Designing a minibinder against 3-hydroxyacyl-CoA dehydrogenase

The target is a protein annotated as 3-hydroxyacyl-CoA dehydrogenase, possibly a single domain of it. Its site centers on an exposed beta strand, flanked by a helix and loops rich in charged residues.

Target sequence: MPGWIDSYRGAVYPWHCDHVGHMNVMHYVGKFDEATWNVFTALGVTPSWMRDNQRGMAAVSQKIAYRRELHAGDVVTIRSGLLEVKDKSVRFVHEMRNGETGEVAAVTELVGVHLDKTTRRAASLPAEIAERCRSKIVTYDTTGLWT

Starting minibinder, 94 residues: SRIVRRTVDGVDFEMVVRPDGSATARARTDDGVEVDAALNARDADGNPLPIVLEVPLDTDDDDYDDVTLDQAEAFAIARTAALRFLDDVRARRR

This is the structural model for those sequences.
């Protein structure tokens, strides 16, 4: 699938669920965050690169739509794509599915800002990274998810 | 409608609970992060309403060019608080 990144595969554990057996929304976001790290690593914004260059990526906007409950023992997949690449920021989407049924369980849209840890301010994405980001732009209609 | 107020991780949430059991919640942190969330609320098509968090910007510009590390850190704190708040409410409602 051009542009899409398979960014997470895992399962739901009993201790991630509430007393009625539904996965806590905190843990949907935990899995989305794991997907975010995998996306940035695939784009060249790796943990070592960030440490060596005193750079970071940080979320500053997030919208989350919960569609279906997940339960202990469910398998989970996430695919990710970029929606927009700007000088100092990227907007991207994670789509979480129940890995058995293929049904969408949750979707999130994030804005990540590239930060210079020395100046403590937003900084331009390196040209190489921006180009990789543009190669991962996908068409995904988020209209109606957030209204 | 009832108004329920809760503080989680230093963030003050105000939740409006409707008679049908749906609820919406709001917070604005001291650092200006806005949180809007819904619980058991749905739009006209029956889809669950989303959770929205955003760092306040000095302009309506969507470029985020002036964001600071302090604002990003405030976002992370607000998000954690919002998620804990929502999970606490969901657990109490069943």
């Amino acid at each position: 699938m051009p542009g899409w990144i398979d960014s997470y595969r895992g399962a739901v554990y009993p201790w991630h669920c509430d007393h009625v057996g539904h996965m806590n929304v905190m843990h949907y976001v935990g899995k989305f965050d794991e997907a975010t790290w995998n996306v940035f690593t695939a784009l060249g914004v790796t943990p070592s690169w960030m440490r060596d260059n005193q750079r970071g990526m940080a979320a500053v906007s997030q919208k989350i739509a919960y569609r279906r409950e997940l339960h202990a023992g469910d398998v989970v997949t996430i695919r990710s794509g970029l929606l927009e690449v700007k000088d100092k920021s990227v907007r991207f989407v994670h789509e979480m599915r129940n890995g058995e049924t293929g049904e969408v369980a949750a979707v999130t849209e994030l804005v990540g800002v590239h930060l210079d840890k020395t100046t403590r301010r937003a900084a331009s994405l390196p040209a190489e990274i921006a180009e990789r980001c543009r190669s991962k732009i996908v068409t995904y209609d988020t209209t109606g998810l957030w209204t | 409608s009832r108004i329920v107020r809760r503080t989680v991780d230093g963030v003050d949430f105000e939740m409006v609970v409707r008679p049908d059991g749906s609820a919406t919640a709001r917070a604005r942190t001291d650092d200006g992060v806005e949180v809007d969330a819904a619980l058991n609320a749905r739009d006209a098509d029956g889809n669950p309403l989303p959770i929205v968090l955003e760092v306040p910007l000095d302009t309506d510009d969507d470029d985020y060019d002036d964001v600071t590390l302090d604002q990003a850190e405030a976002f992370a704190i607000a998000r954690t608080a919002a998620l804990r708040f929502l999970d606490d409410v969901r657990a109490r409602r069943r």

All structures and binding outcomes here are computed predictions, not measurements.

In the starting model, the binder's fifth strand pairs with target residues V60 to I64. The loop after it reaches target K86, K88 and V113, and the binder's helix runs from target R120 toward V25 and M26. Each trial changes the working design, meaning the best so far, and is compared with it.

Trial 1. Does P50F damage the interface? Prediction: No, binding likely holds. Binder P50, in the loop before the pairing strand, rests against target W146. Phenylalanine keeps that contact and reaches target T147. Elsewhere, binder L49 gains a backbone hydrogen bond with target Y66, while binder D63 lets go of target K86 and S89. Gains and losses may cancel, and proline stays.

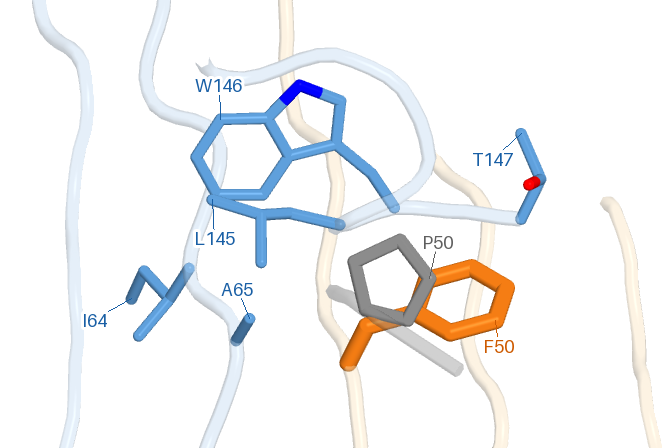
P50F near target W146 and T147, with the old side chain gray, the new one orange and target residues blue. These views use one predicted model apiece and draw its polar contacts as dashes; the text follows the consensus of the predictions, so the two can differ.

Trial 2. Does D65V+D87W retain, exceed or fall short of the working design's binding? Prediction: It falls short. In the binder's loop, valine removes a negative charge near the target's own D87 and preserves contact with target K88. On the binder's helix, tryptophan reaches target D18 but gives up aspartate's hydrogen bonds to the backbone of target V25 and M26. Its bulk may fit poorly, though either substitution could be responsible. Neither is kept.

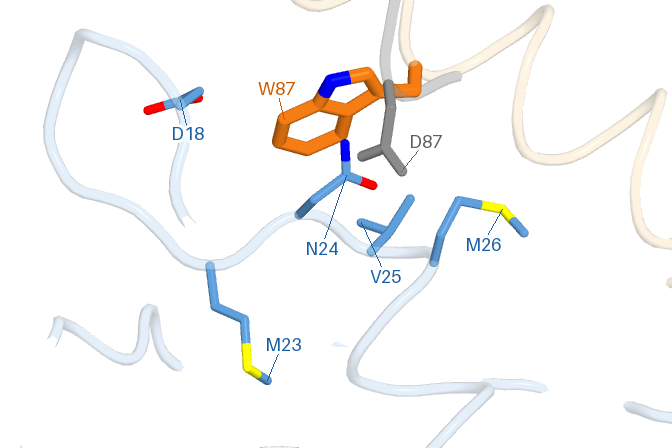
D87W beside target D18, N24, V25 and M26.

Trial 3. With L49M+V55E as the only changes, would binding remain the same? Prediction: No, it would decrease sharply. Binder loop position 49 only grazes the target with either side chain. Binder V55, in the pairing strand, sits against target V60 and shares a backbone hydrogen bond with it, and glutamate loses both interactions. A charge beside this hydrophobic residue is the likelier culprit, although it is not tested alone. The pair is dropped.

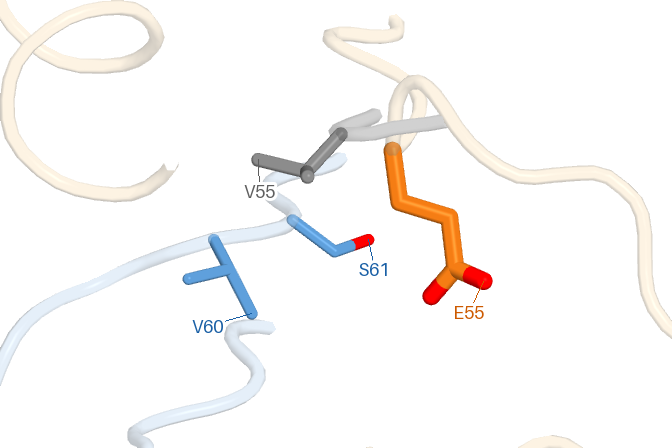
V55E beside target V60 and S61.

Trial 4. How does A91F alter the interaction with the target? Prediction: It leaves it essentially unaltered. Near the end of the binder's helix, alanine hardly reaches target H19, whereas phenylalanine lies against it. This peripheral contact apparently adds little, so alanine stays.

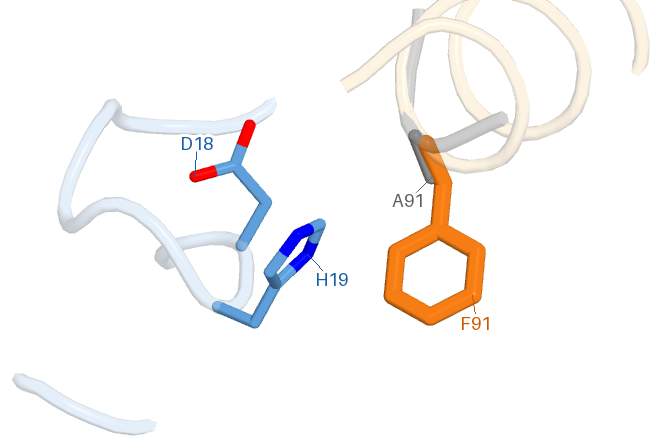
A91F near target D18 and H19.

Trial 5. What is the expected outcome of I51L+D87L? Prediction: Binding is likely impaired. Binder strand position 51 switches its backbone partner from target I64 to Y66, and binder L53 loses its bond with target Q62. On the helix, leucine touches target N24, V25 and M26 but cannot make aspartate's side-chain hydrogen bonds. The disturbed pairing, the helix change or both could explain the loss. Neither substitution is kept.

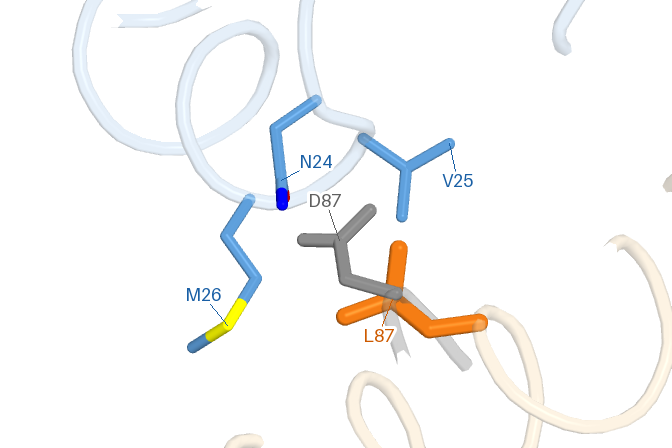
D87L beside target N24, V25 and M26.

Trial 6. Does L86E harm the interface? Prediction: Yes, binding likely suffers. Leucine on the binder's helix only brushes target V25, and glutamate makes fuller contact. Pressing a carboxylate against valine probably costs it water without supplying a polar partner, so more contact need not help. Leucine stays.

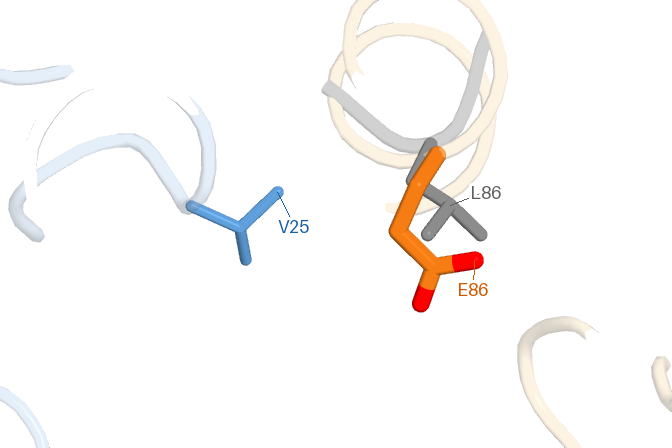
L86E next to target V25.

Trial 7. Does L53G+D70A match, exceed or fall short of the working design's binding? Prediction: It falls short. With glycine in the pairing strand, the backbone bond to target Q62 disappears, and binder V55 comes away from target V60. Alanine, early in the helix, removes a salt bridge to target R120. A floppier strand and a lost charge pair are both plausible causes, and both substitutions are discarded.

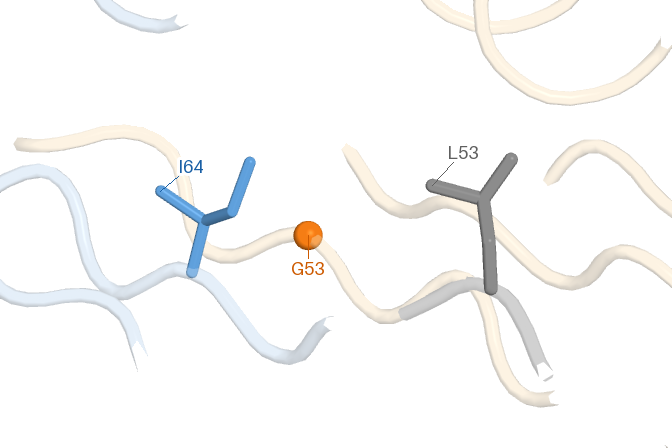
L53G near target I64, with the old binder laid onto the new pose.

Trial 8. If D36Y+A91E were the only difference, would binding stay the same? Prediction: No, it would increase. Position 36, on the binder's fourth strand, has no steady target contact before or after. On the helix, an alanine that skims target H19 becomes a glutamate near target D18, where like charges would ordinarily repel. The contacts do not explain the gain, and neither substitution can take sole credit. Both enter the working design.

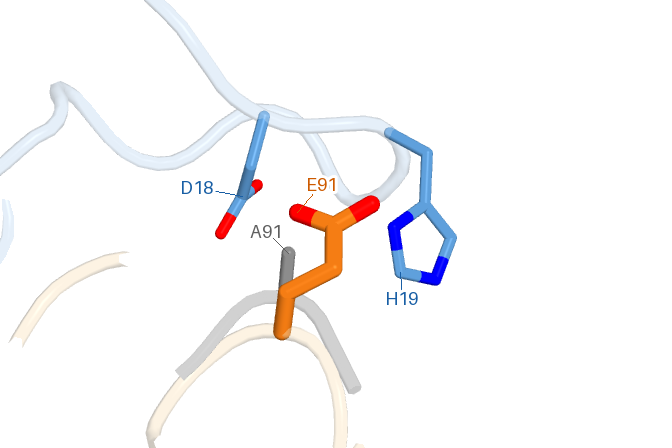
A91E near target D18 and H19.

Trial 9. What does D87P do to the interaction? Prediction: It leaves it about the same. Proline in the binder's helix loses the hydrogen bonds to target V25 and M26 and scarcely touches V25, while binder T68 gains contact with target R121. Those bonds thus look dispensable here, suggesting that the earlier losses with tryptophan and leucine involve their bulk or their companion substitutions. Aspartate stays.

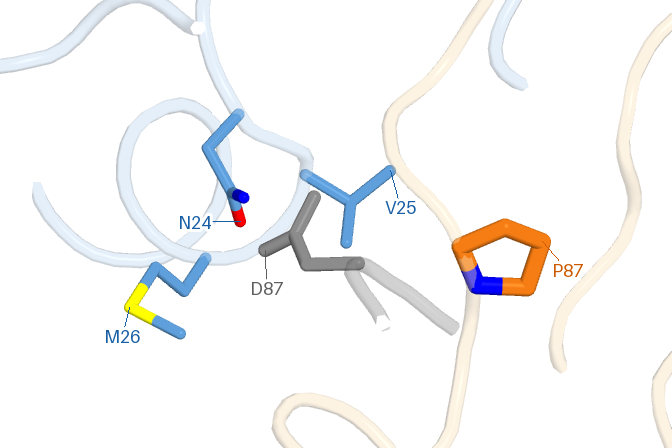
D87P beside target N24, V25 and M26.

Trial 10. How is I51G expected to compare with the working design? Prediction: Binding is likely comparable. In the working design, binder I51 now pairs with target Y66, two residues along from its starting partner. Glycine gives up the side-chain contact but keeps the backbone bond, and binder P50 settles against that tyrosine, perhaps compensating. Isoleucine is retained.

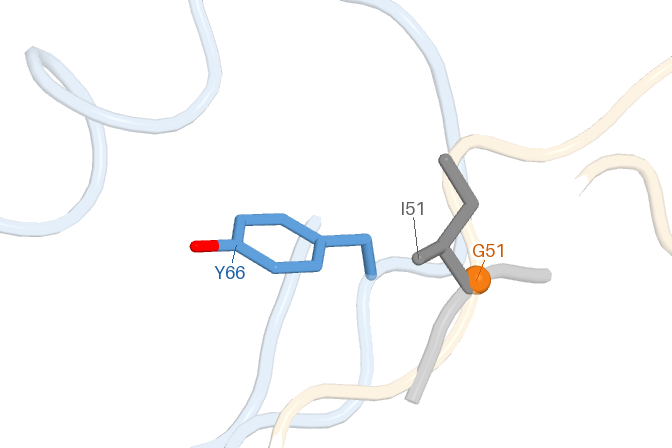
I51G next to target Y66.

Trial 11. Does V55P damage the interface? Prediction: Yes, binding likely suffers badly. Binder V55 now shares a backbone hydrogen bond with target Q62. Proline touches target V60 and S61, but that bond is gone. Proline has no amide hydrogen to donate and fits poorly within a sheet, so it probably disrupts the pairing. Valine stays.

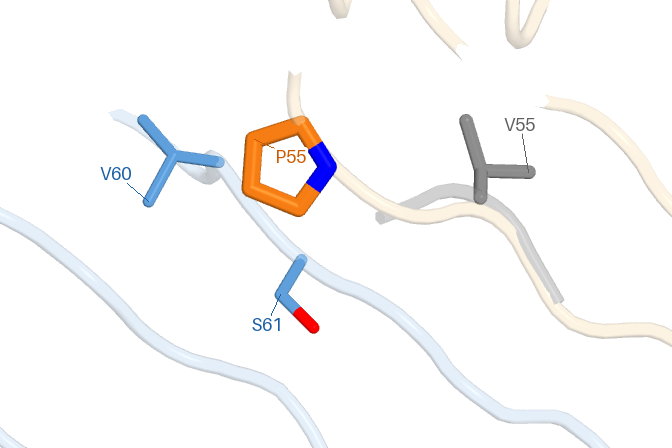
V55P near target V60 and S61, with the old binder laid onto the new pose.

Trial 12. Does L69F retain, exceed or fall short of the working design's binding? Prediction: It retains it. At the start of the binder's helix, both residues lean on target R120 and form a backbone hydrogen bond with it. The aromatic ring seems to offer nothing beyond what leucine supplies, and it is not adopted.

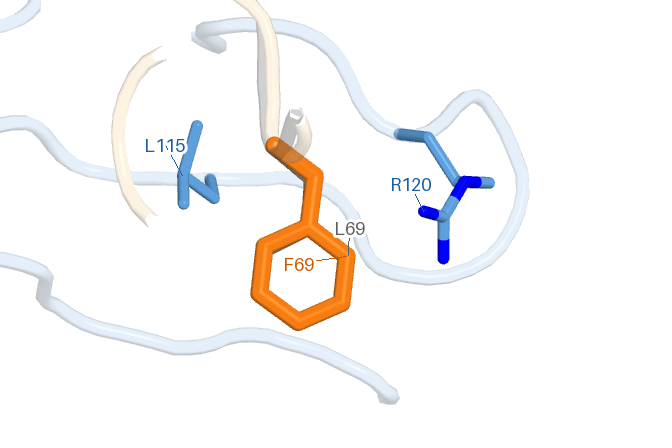
L69F beside target L115 and R120.

Trial 13. With only V52A+R94M changed, would binding remain the same? Prediction: Yes, roughly the same. In the binder's strand, alanine still reaches target W146. At the binder's tail, methionine loses arginine's salt bridge to target D18 and its contact with H19, but rests against target D18 and V20. Both positions appear tolerant, and the working design is unchanged.

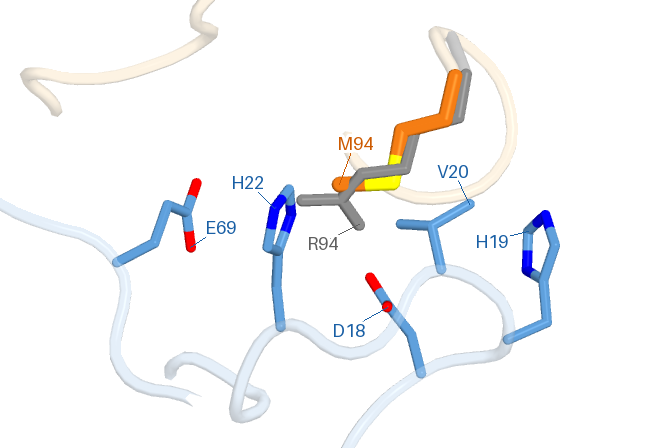
R94M among target D18, H19, V20, H22 and E69.

Trial 14. How does P56A alter the interaction? Prediction: The interaction is enhanced. Proline in the pairing strand only skims target V60 and S61. Alanine sits against that serine, although binder F75 loses contact with target Q62. Removing the proline ring restores an amide hydrogen and frees the backbone, which may allow a more regular strand. P56A joins the working design.

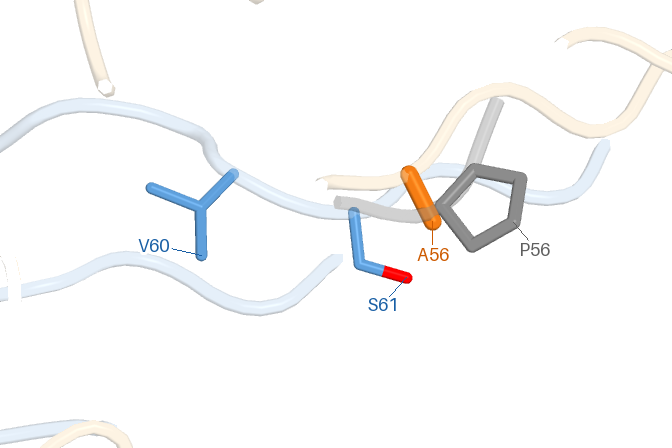
P56A beside target V60 and S61.

Trial 15. What outcome is expected from R94S? Prediction: Binding is likely comparable. The binder's terminal arginine now forms salt bridges with target D18 and E69 and a hydrogen bond with target H22. Serine surrenders these and merely brushes target H19 and V20. Charge pairs at a mobile chain end may be worth less than they look. Arginine stays.

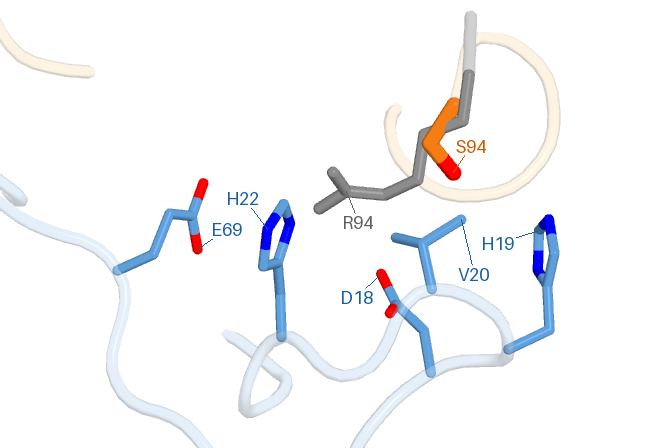
R94S among target D18, H19, V20, H22 and E69.

Trial 16. Does F75M+R94Q weaken the interface? Prediction: No, binding likely holds. On the binder's helix, methionine keeps phenylalanine's contacts with target V60 and S61 but not A59, so a flexible hydrophobic chain may suffice. At the tail, glutamine trades the salt bridges for hydrogen bonding to target D18, while still bonding to target H22. Neither is carried forward.

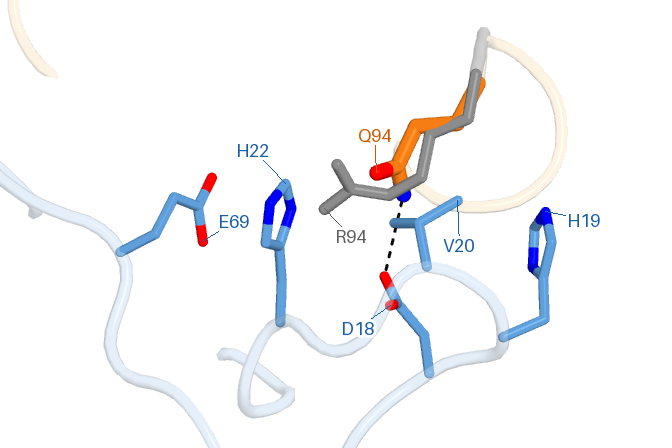
R94Q among target D18, H19, V20, H22 and E69.

Trial 17. Does A56V retain, exceed or fall short of the working design's binding? Prediction: It retains it. Valine in the binder's strand makes only glancing contact with target V60 and S61, much as proline does, yet performs like alanine. This suggests that the earlier gain comes from removing proline more than from touching target S61. Alanine stays.

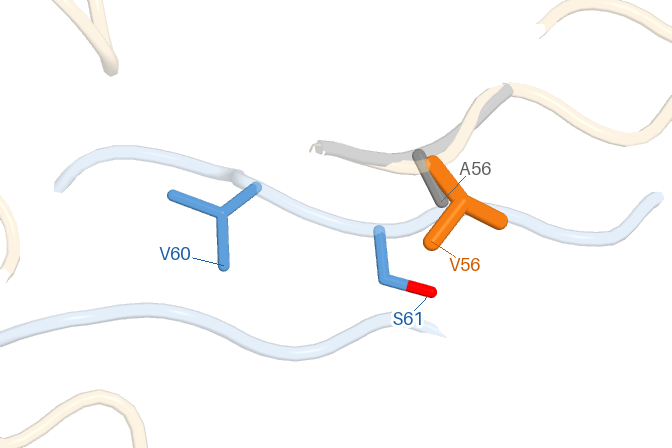
A56V beside target V60 and S61.

Trial 18. If D63E were the only difference, would binding remain the same? Prediction: Yes, about the same. The longer acidic side chain in the binder's loop keeps the salt bridge with target K86. A backbone hydrogen bond to target S89 is lost, while binder Y64 gains contact with that serine. The exchange appears even, and aspartate is retained.

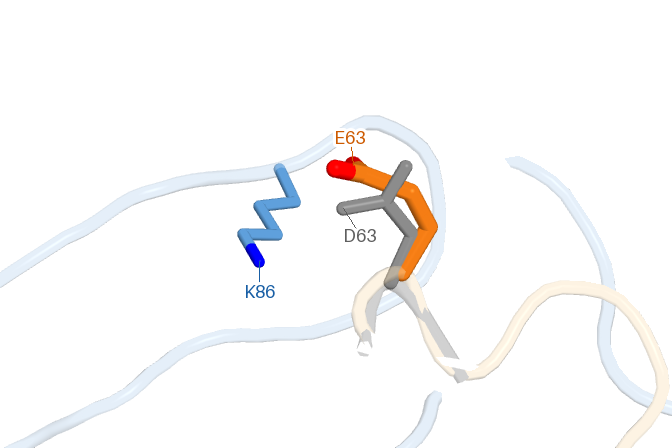
D63E next to target K86.

The best design overall carries D36Y+P56A+A91E. It is predicted to bind far better than the starting design, with a confidently modelled interface.

Final sequence: SRIVRRTVDGVDFEMVVRPDGSATARARTDDGVEVYAALNARDADGNPLPIVLEVALDTDDDDYDDVTLDQAEAFAIARTAALRFLDDVRERRR

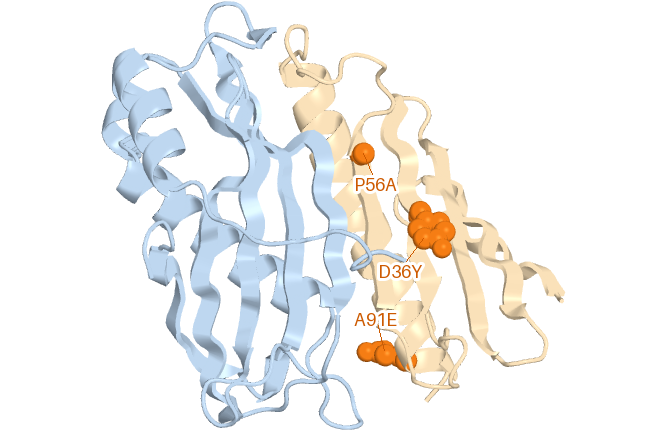
The final complex, with the target pale blue, the binder pale orange and the side chains of D36Y, P56A and A91E as orange spheres.

What the predictions favor most is a regular strand paired with the target's own. In the final model, binder I51, L53, V55 and L57 share backbone hydrogen bonds with target Y66, I64, Q62 and V60, respectively. They favor keeping valine at binder position 55, using alanine or valine at 56, and avoiding proline at both. Glutamate at 55 and glycine at 53 are also suspect, though each is tried only alongside another substitution. Positions 51 and 52 tolerate smaller side chains.

Around that strand, the modelled interface matches hydrophobic surfaces and pairs opposite charges. Binder Y64 covers target V60, V111 and V113, and binder L83 and L86 meet target V25, where glutamate at 86 is disfavored. Binder position 69 accepts leucine or phenylalanine, and 75 accepts phenylalanine or methionine. Binder D63, D66 and D70 pair with target K86, R121 and R120, and binder R79 with target D33, although these charge pairs are not removed by single substitutions to test their worth.

Finally, the predictions are largely indifferent to the side chains tried at the binder's tail, and give no support to large hydrophobic residues at binder position 87. They favor keeping binder Y36 and E91 together, for reasons the contacts do not reveal.